# Tuning a nanobody against an acylphosphatase

The target is an acylphosphatase from Planctomycetota: MERRRVLYAGRVQGVGFRYTAERLAGAYPISGYVKNLADGRVELEAQGMGSDLDAFVDRLGLEMGGKIASATRSDLPVREGESGFEIRY

The starting binder is a 119-residue nanobody (VHH): ELQLVESGGGLVQAGGSLTVSCAASGFDSDPYASGWSRQAPGKERELVAAILSKGKTQYADTVKGRFTISRDNAKNTLYLQMNSLKPEDTAMYYCAKEGRPGNGVKVYWGQGTQVTVSG

This is the structural model for those sequences.
Amino acid sequence: MERRRVLYAGRVQGVGFRYTAERLAGAYPISGYVKNLADGRVELEAQGMGSDLDAFVDRLGLEMGGKIASATRSDLPVREGESGFEIRY
Amino acid sequence: ELQLVESGGGLVQAGGSLTVSCAASGFDSDPYASGWSRQAPGKERELVAAILSKGKTQYADTVKGRFTISRDNAKNTLYLQMNSLKPEDTAMYYCAKEGRPGNGVKVYWGQGTQVTVSG
Repeated sequence: MERRRVLYAGRVQGVGFRYTAERLAGAYPISGYVKNLADGRVELEAQGMGSDLDAFVDRLGLEMGGKIASATRSDLPVREGESGFEIRY
Repeated sequence: ELQLVESGGGLVQAGGSLTVSCAASGFDSDPYASGWSRQAPGKERELVAAILSKGKTQYADTVKGRFTISRDNAKNTLYLQMNSLKPEDTAMYYCAKEGRPGNGVKVYWGQGTQVTVSG
């Protein structure tokens, strides 16, 4: 069990990024959220087994890669009791 | 310099087969995620096949059972074998490969190779 944050820069807001992330997340046993930031980036936090997080992030990157200029990953402490993956505002 | 060059596209009859390939240069030998996307006229680009960083393959439902993605790490080449081709498979096919510069992740794209399925 691990938790990651990924900050996406590029043409990532207003292009279906958050919807795509939520849809793809439903195929993996992960929890977390995706959110637009005021500076134009998208913040994603996801928690689950490392192999599921790898697959989810890989798939999202390949589907949205034409719009992503950069993605920056950092590790976070696991949050207990979190379920589901949601779009936050 | 990191480059991806697709080749092998062309005109093929419906029901036929075609293999497209993607030569990568400037990438290290680590097994990063890679895949094939396609864009038909008037449509958005869609991911059709992927090899994820741990080697698992995934396919779009519209191509499952007909397309096979593979790679040759010694040659830094990604392949897409397309069988039982249909006119709706007509598209520009782009390869994509993840890179992990520093502590980030970036996806690189080729220029595309055209596949046209007639009939």

The site centers on a target helix that presents acidic D54 and D58, basic R59 and hydrophobic L62. On one side lie A27 and Y28, and on the other are strands bearing R4, V6 and A71 to R73. Numbering is sequential along each chain and follows no antibody scheme.

At the start, the binder rests framework L47 and CDR2 L52 on the helix, while V105 in CDR3 pairs its backbone with target A71. Each variant is built from and compared with the best design so far, called the reference. All structures and outcomes here are computed, and none is measured experimentally.

## 1. A33→I/S53→Y

The variant A33→I/S53→Y underperforms the starting design in silico. In the reference, binder A33 lies against target D58, and binder S53 hydrogen-bonds to the same aspartate. The variant has no reliable predicted pose, so its contacts are unknown. The larger side chains may crowd the helix, though neither can be blamed individually. Both mutations are discarded.

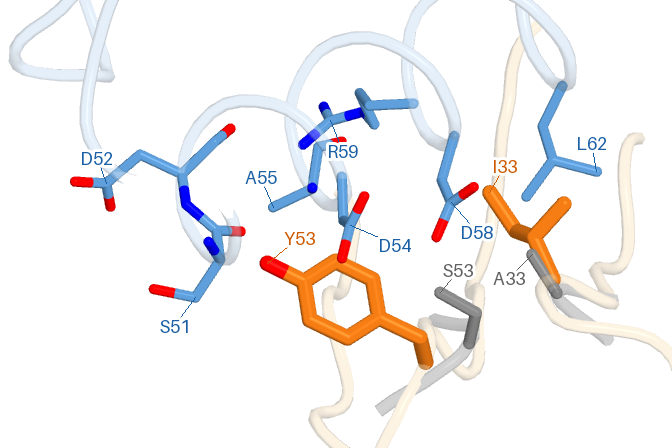
A33→I/S53→Y is overlaid on the reference pose near target D54, A55 and D58, with old side chains gray, new ones orange and target residues blue. These views use one predicted model apiece and draw its polar contacts as dashes; the text counts only contacts that most of the models share.

## 2. V105→I/V107→I

With V105→I/V107→I, the modelled interface improves. Binder I105 keeps the backbone hydrogen bond to target A71 and adds packing against target V6 and R73. Binder I107 covers target G61 and G65, as valine does. Among the changes elsewhere, binder E44 gains a salt bridge to target K67, and binder W109 loses touch with target G66.

Isoleucine preserves valine's strand-favoring branched shape while reaching one carbon farther. The new packing points to position 105 as the likelier contributor, but the mutations are not tested separately. This variant becomes the reference.

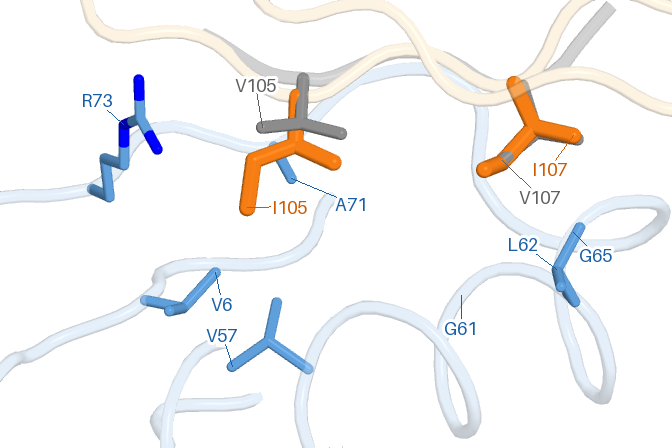
V105→I/V107→I is shown with target V6, G61, G65, A71 and R73.

## 3. G35→V/Q58→Y

G35→V/Q58→Y scores far below the reference and is dropped. Binder G35 originally grazes target L62, while binder Q58 hydrogen-bonds to target Y28 and R59. After mutation, the binder cannot be placed with confidence. Valine may need room that glycine does not, or tyrosine may fit poorly in glutamine's polar niche.

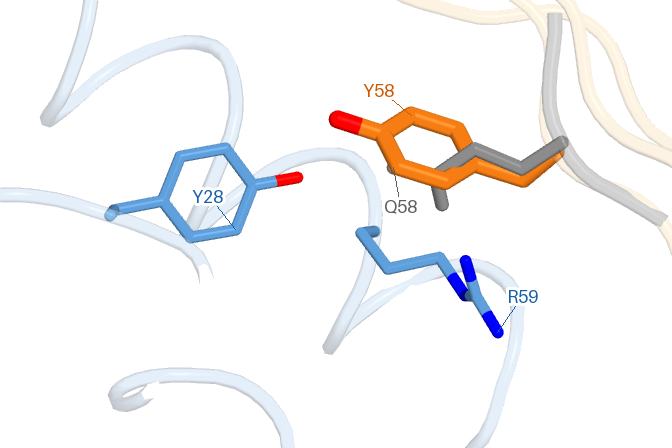
Q58→Y is superimposed on the reference pose beside target Y28 and R59.

## 4. G35→A/N103→F

The pair G35→A/N103→F is computed to be strongly unfavorable. The reference has binder G35 near target L62 and a backbone hydrogen bond between binder N103 and target R73, whereas the variant yields no dependable pose. Together with variant 3, this suggests little room for a side chain at position 35, although the accompanying mutation could be responsible each time. The reference stands.

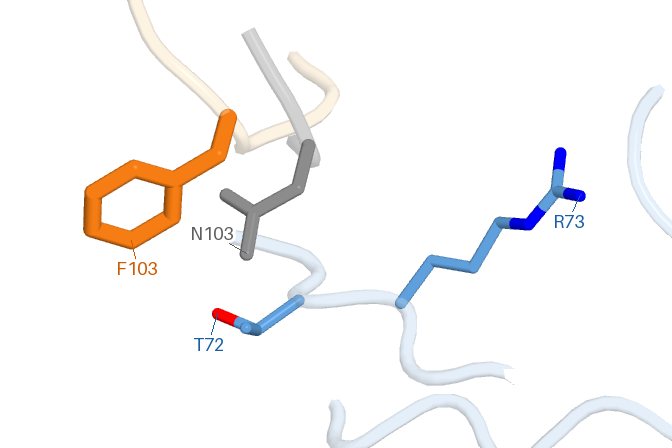
N103→F appears next to target T72 and R73.

## 5. K56→R/Q58→D/E98→V

The modelled interface improves greatly with K56→R/Q58→D/E98→V. Binder K56 has no steady partner, but R56 lies against target Y28 and hydrogen-bonds to the backbone of target A27. Binder position 58 trades hydrogen bonds with target Y28 and R59 for a salt bridge to R59. Binder E98 holds a negative charge close to target D58, whereas the neutral V98 packs against target D58 and L62.

Nearby, binder G102 gains a backbone hydrogen bond to target R73, and binder S53 loses its bond to target D58. Better charge matching plausibly explains the gain, since a repulsion disappears and an attraction appears. The credit belongs to the set, and all three mutations enter the reference.

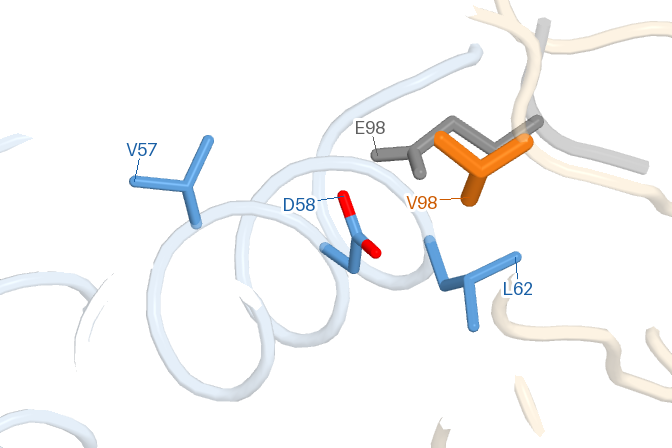
E98→V is drawn with target V57, D58 and L62.

## 6. R100→D/N103→G

The variant R100→D/N103→G is expected to be a much weaker binder. Binder R100 forms salt bridges with target D54 and D58, despite lying against the like-charged target R73. D100 pairs with R73 but gives up the helix acids. Binder positions 102 and 103 also lose their backbone hydrogen bonds to R73. Relieving a repulsion may therefore cost more than it returns when the original residue has other partners. Neither mutation is kept.

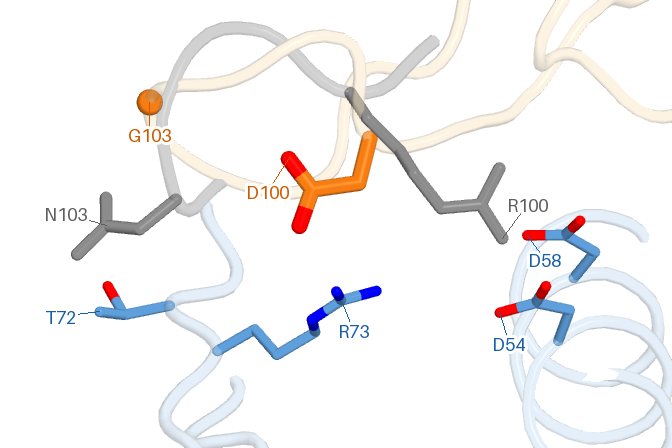
R100→D/N103→G is shown among target D54, D58, T72 and R73.

## 7. A33→G/S53→A

A33→G/S53→A outperforms the reference in silico. Binder position 33 exchanges packing against target D58 for a backbone hydrogen bond to it. Binder S53 has no stable contact at this stage, while A53 nestles against target S51 and A55. Given the bulky substitutions of variant 1, a reasonable inference is that small residues let these loops approach the helix closely. This variant is the new reference.

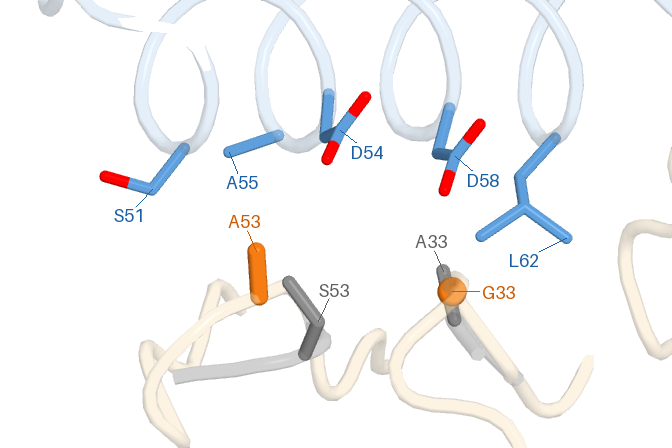
A33→G/S53→A is pictured with target S51, A55 and D58.

## 8. R100→D/N103→G

On the updated reference, R100→D/N103→G is computed to be unfavorable. Binder D100 again swaps salt bridges with target D54 and D58 for pairing with target R73, and binder G102 and I105 lose their contacts with R73. This time binder G103 preserves the backbone bond to R73, which may explain why the penalty is milder than in variant 6. The reference is unchanged.

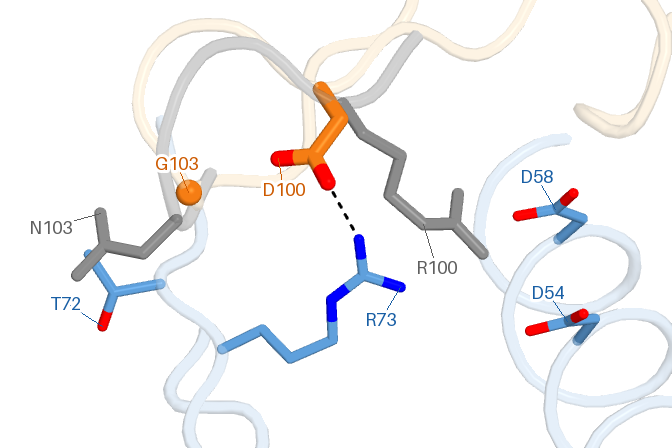
Target D54, D58, T72 and R73 accompany R100→D/N103→G.

## 9. Y32→H/S34→V/N103→G

With Y32→H/S34→V/N103→G, the modelled interface deteriorates. Binder position 32 loses a marginal contact with target D58, and position 34 only brushes target L62 either way. Backbone hydrogen bonds disappear between binder positions 102 and 103 and target R73, and between binder G33 and target D58. Glycine at 103 creates a run of three glycines, which may loosen CDR3, although variant 8 shows that it can still bond to R73. The mutations are set aside.

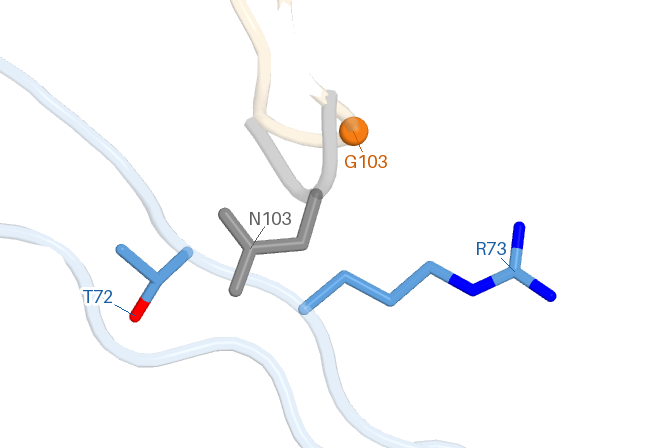
N103→G is seen beside target T72 and R73.

## 10. S34→V/R100→D/N103→G

S34→V/R100→D/N103→G scores below the reference and is not retained. Like serine, binder V34 scarcely reaches target L62. Binder D100 pairs with target R73 in place of the helix acids, and binder G103 keeps its backbone bond to R73 while G102 loses its own. The result resembles variant 8, so adding valine at 34 offers no evident rescue.

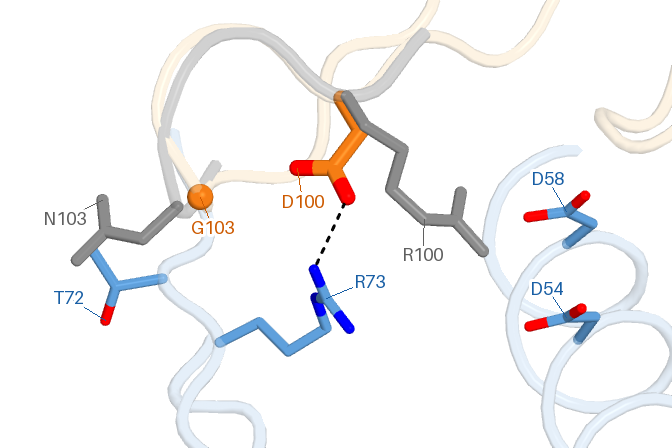
R100→D/N103→G is displayed with target D54, D58, T72 and R73.

## 11. R100→D/G104→I

A weaker binder is predicted for R100→D/G104→I. Binder G104 lightly touches target A71, T72 and R73, but the larger I104 skims only A71. Binder D100 again leaves target D54 and D58 for R73, and binder G102 loses its hydrogen bond. Because binder N103 is intact here, suspicion falls more heavily on the charge reversal, though I104 may contribute. The reference stays.

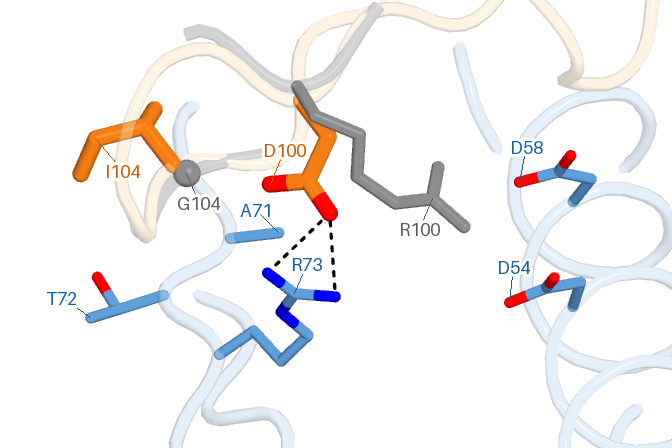
R100→D/G104→I is drawn near target D54, D58, A71 and R73.

## 12. Y32→H/N103→G/G104→I

The variant Y32→H/N103→G/G104→I underperforms in silico. Binder H32 stays at the fringe of target D58, and binder I104 has only a glancing contact with target A71. Binder positions 102 and 103 lose their backbone bonds to target R73, and the unmutated binder R100 loses its salt bridge to target D54. Altering this turn seems to disturb neighboring residues, beyond what new packing of binder I105 on target A71 can offset. Nothing is carried forward.

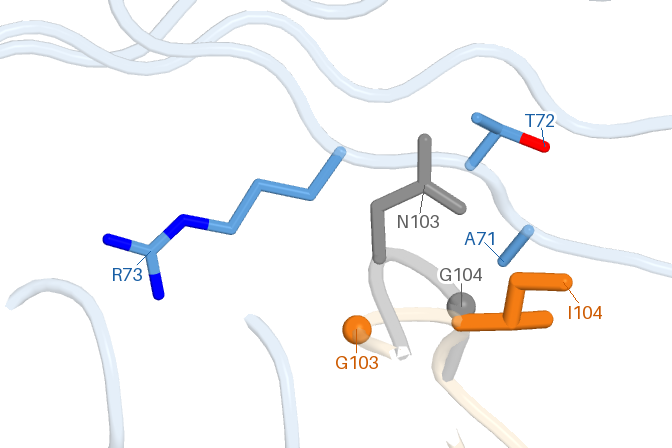
N103→G/G104→I is shown along target A71, T72 and R73.

## 13. K54→G/R100→D/N103→G

The modelled interface deteriorates sharply with K54→G/R100→D/N103→G. Binder K54 leans on target S51, whereas G54 has no lasting contact. Binder D100 pairs only with target R73, and the backbone bonds from binder positions 102 and 103 are lost. This variant differs from variant 8 only by K54→G and falls further, suggesting that lysine helps through packing or by keeping CDR2 less flexible. The variant is rejected.

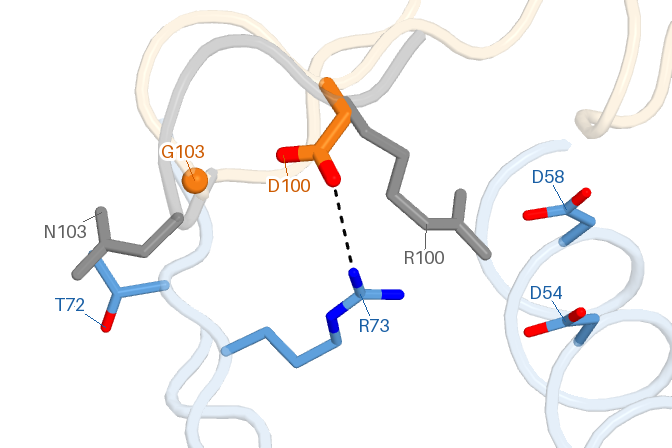
R100→D/N103→G appears with target D54, D58, T72 and R73.

## 14. D58→E/R100→D

D58→E/R100→D is computed to be unfavorable. Binder E58 retains the salt bridge to target R59 and adds a hydrogen bond to target Y28, so its contacts show no obvious defect. The likelier cost lies with binder D100, which again forfeits target D54 and D58 for R73, as binder G102 loses its bond to R73. The reference is retained.

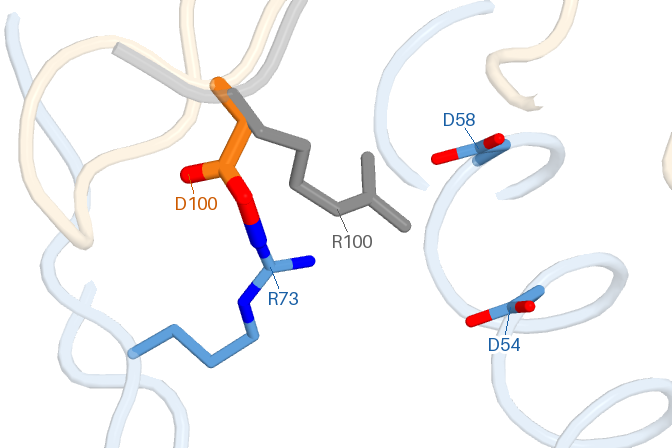
R100→D is pictured with target D54, D58 and R73.

## 15. S34→V/P101→E/K106→R

S34→V/P101→E/K106→R scores about level with the reference, which remains in place. Binder position 34 still only grazes target L62, and binder positions 101 and 106 have no consistent partners before or after. Binder G33 does lose its hydrogen bond to target D58, and binder R100 loses both its salt bridge to target D54 and its proximity to the like-charged target R4. The contacts do not clearly explain why these changes balance.

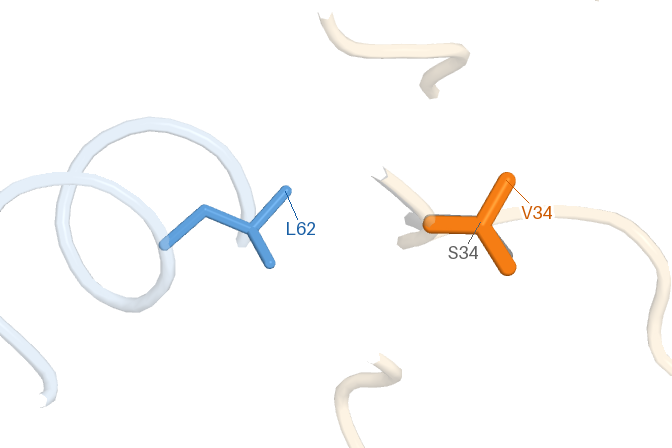
S34→V is shown beside target L62.

## 16. D58→E/R100→E

The variant D58→E/R100→E is expected to be a weaker binder. Binder E58 again engages target Y28 and R59. Binder E100 behaves like aspartate, pairing with target R73 while the salt bridges to target D54 and D58 and the hydrogen bond from binder G102 vanish. A longer acid thus brings no recovery, which suggests that position 100 benefits from positive charge. Neither mutation is adopted.

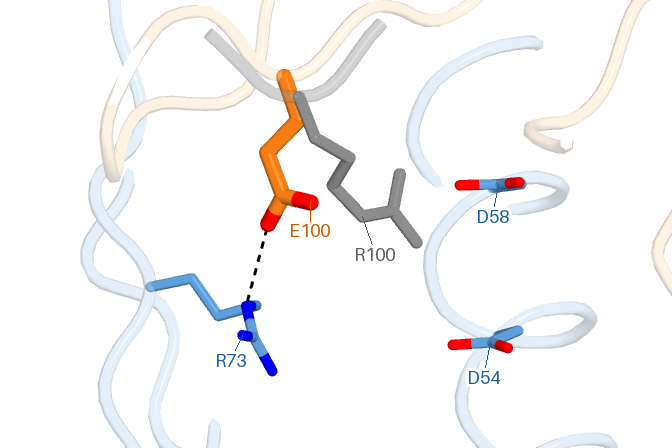
R100→E is drawn with target D54, D58 and R73.

## The final design

Variant 7 is the best overall, scoring far above the start with a confidently predicted interface. It carries A33→G/S53→A/K56→R/Q58→D/E98→V/V105→I/V107→I.

Its sequence is: ELQLVESGGGLVQAGGSLTVSCAASGFDSDPYGSGWSRQAPGKERELVAAILAKGRTDYADTVKGRFTISRDNAKNTLYLQMNSLKPEDTAMYYCAKVGRPGNGIKIYWGQGTQVTVSG

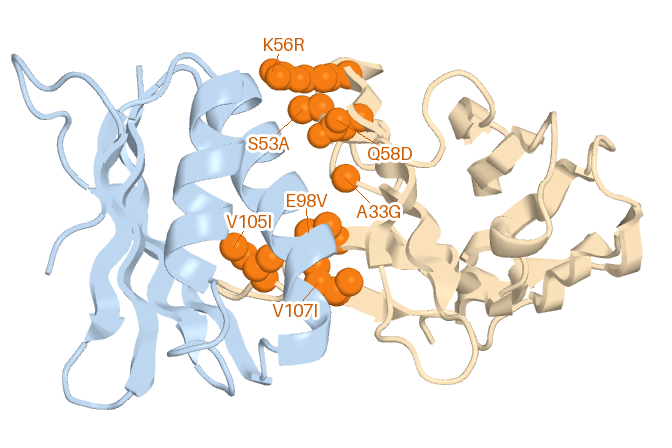
The final complex has the target in pale blue and the binder in pale orange, with side chains that differ from the start as orange spheres.

## What this target wants from a binder

Along the helix, the predictions favor close nonpolar packing. Binder L47, L52, V98 and I107 cover the surface from target A55 to E63, with small residues at binder positions 33 and 53 and lysine retained at 54. Variants that enlarge positions 33 and 53, or replace binder G35, lack a reliable pose, although other mutations accompany each G35 change.

The predictions also favor matched charges: an acid at binder position 58 facing target R59, a neutral residue at binder position 98 beside target D58, and binder R100 reaching target D54 and D58. Binder R56 extends the interface to target A27 and Y28. An acid at position 100 is best avoided. It is never tested alone, but every variant carrying one underperforms in silico despite a salt bridge to target R73.

At the strand, the favored CDR3 hydrogen-bonds through the backbones of G102, N103 and I105 to target R73 and A71, with the isoleucine side chain reaching target V6. Every variant that loses the G102 bond scores below its reference, so the predictions support leaving binder G102, N103 and G104 intact.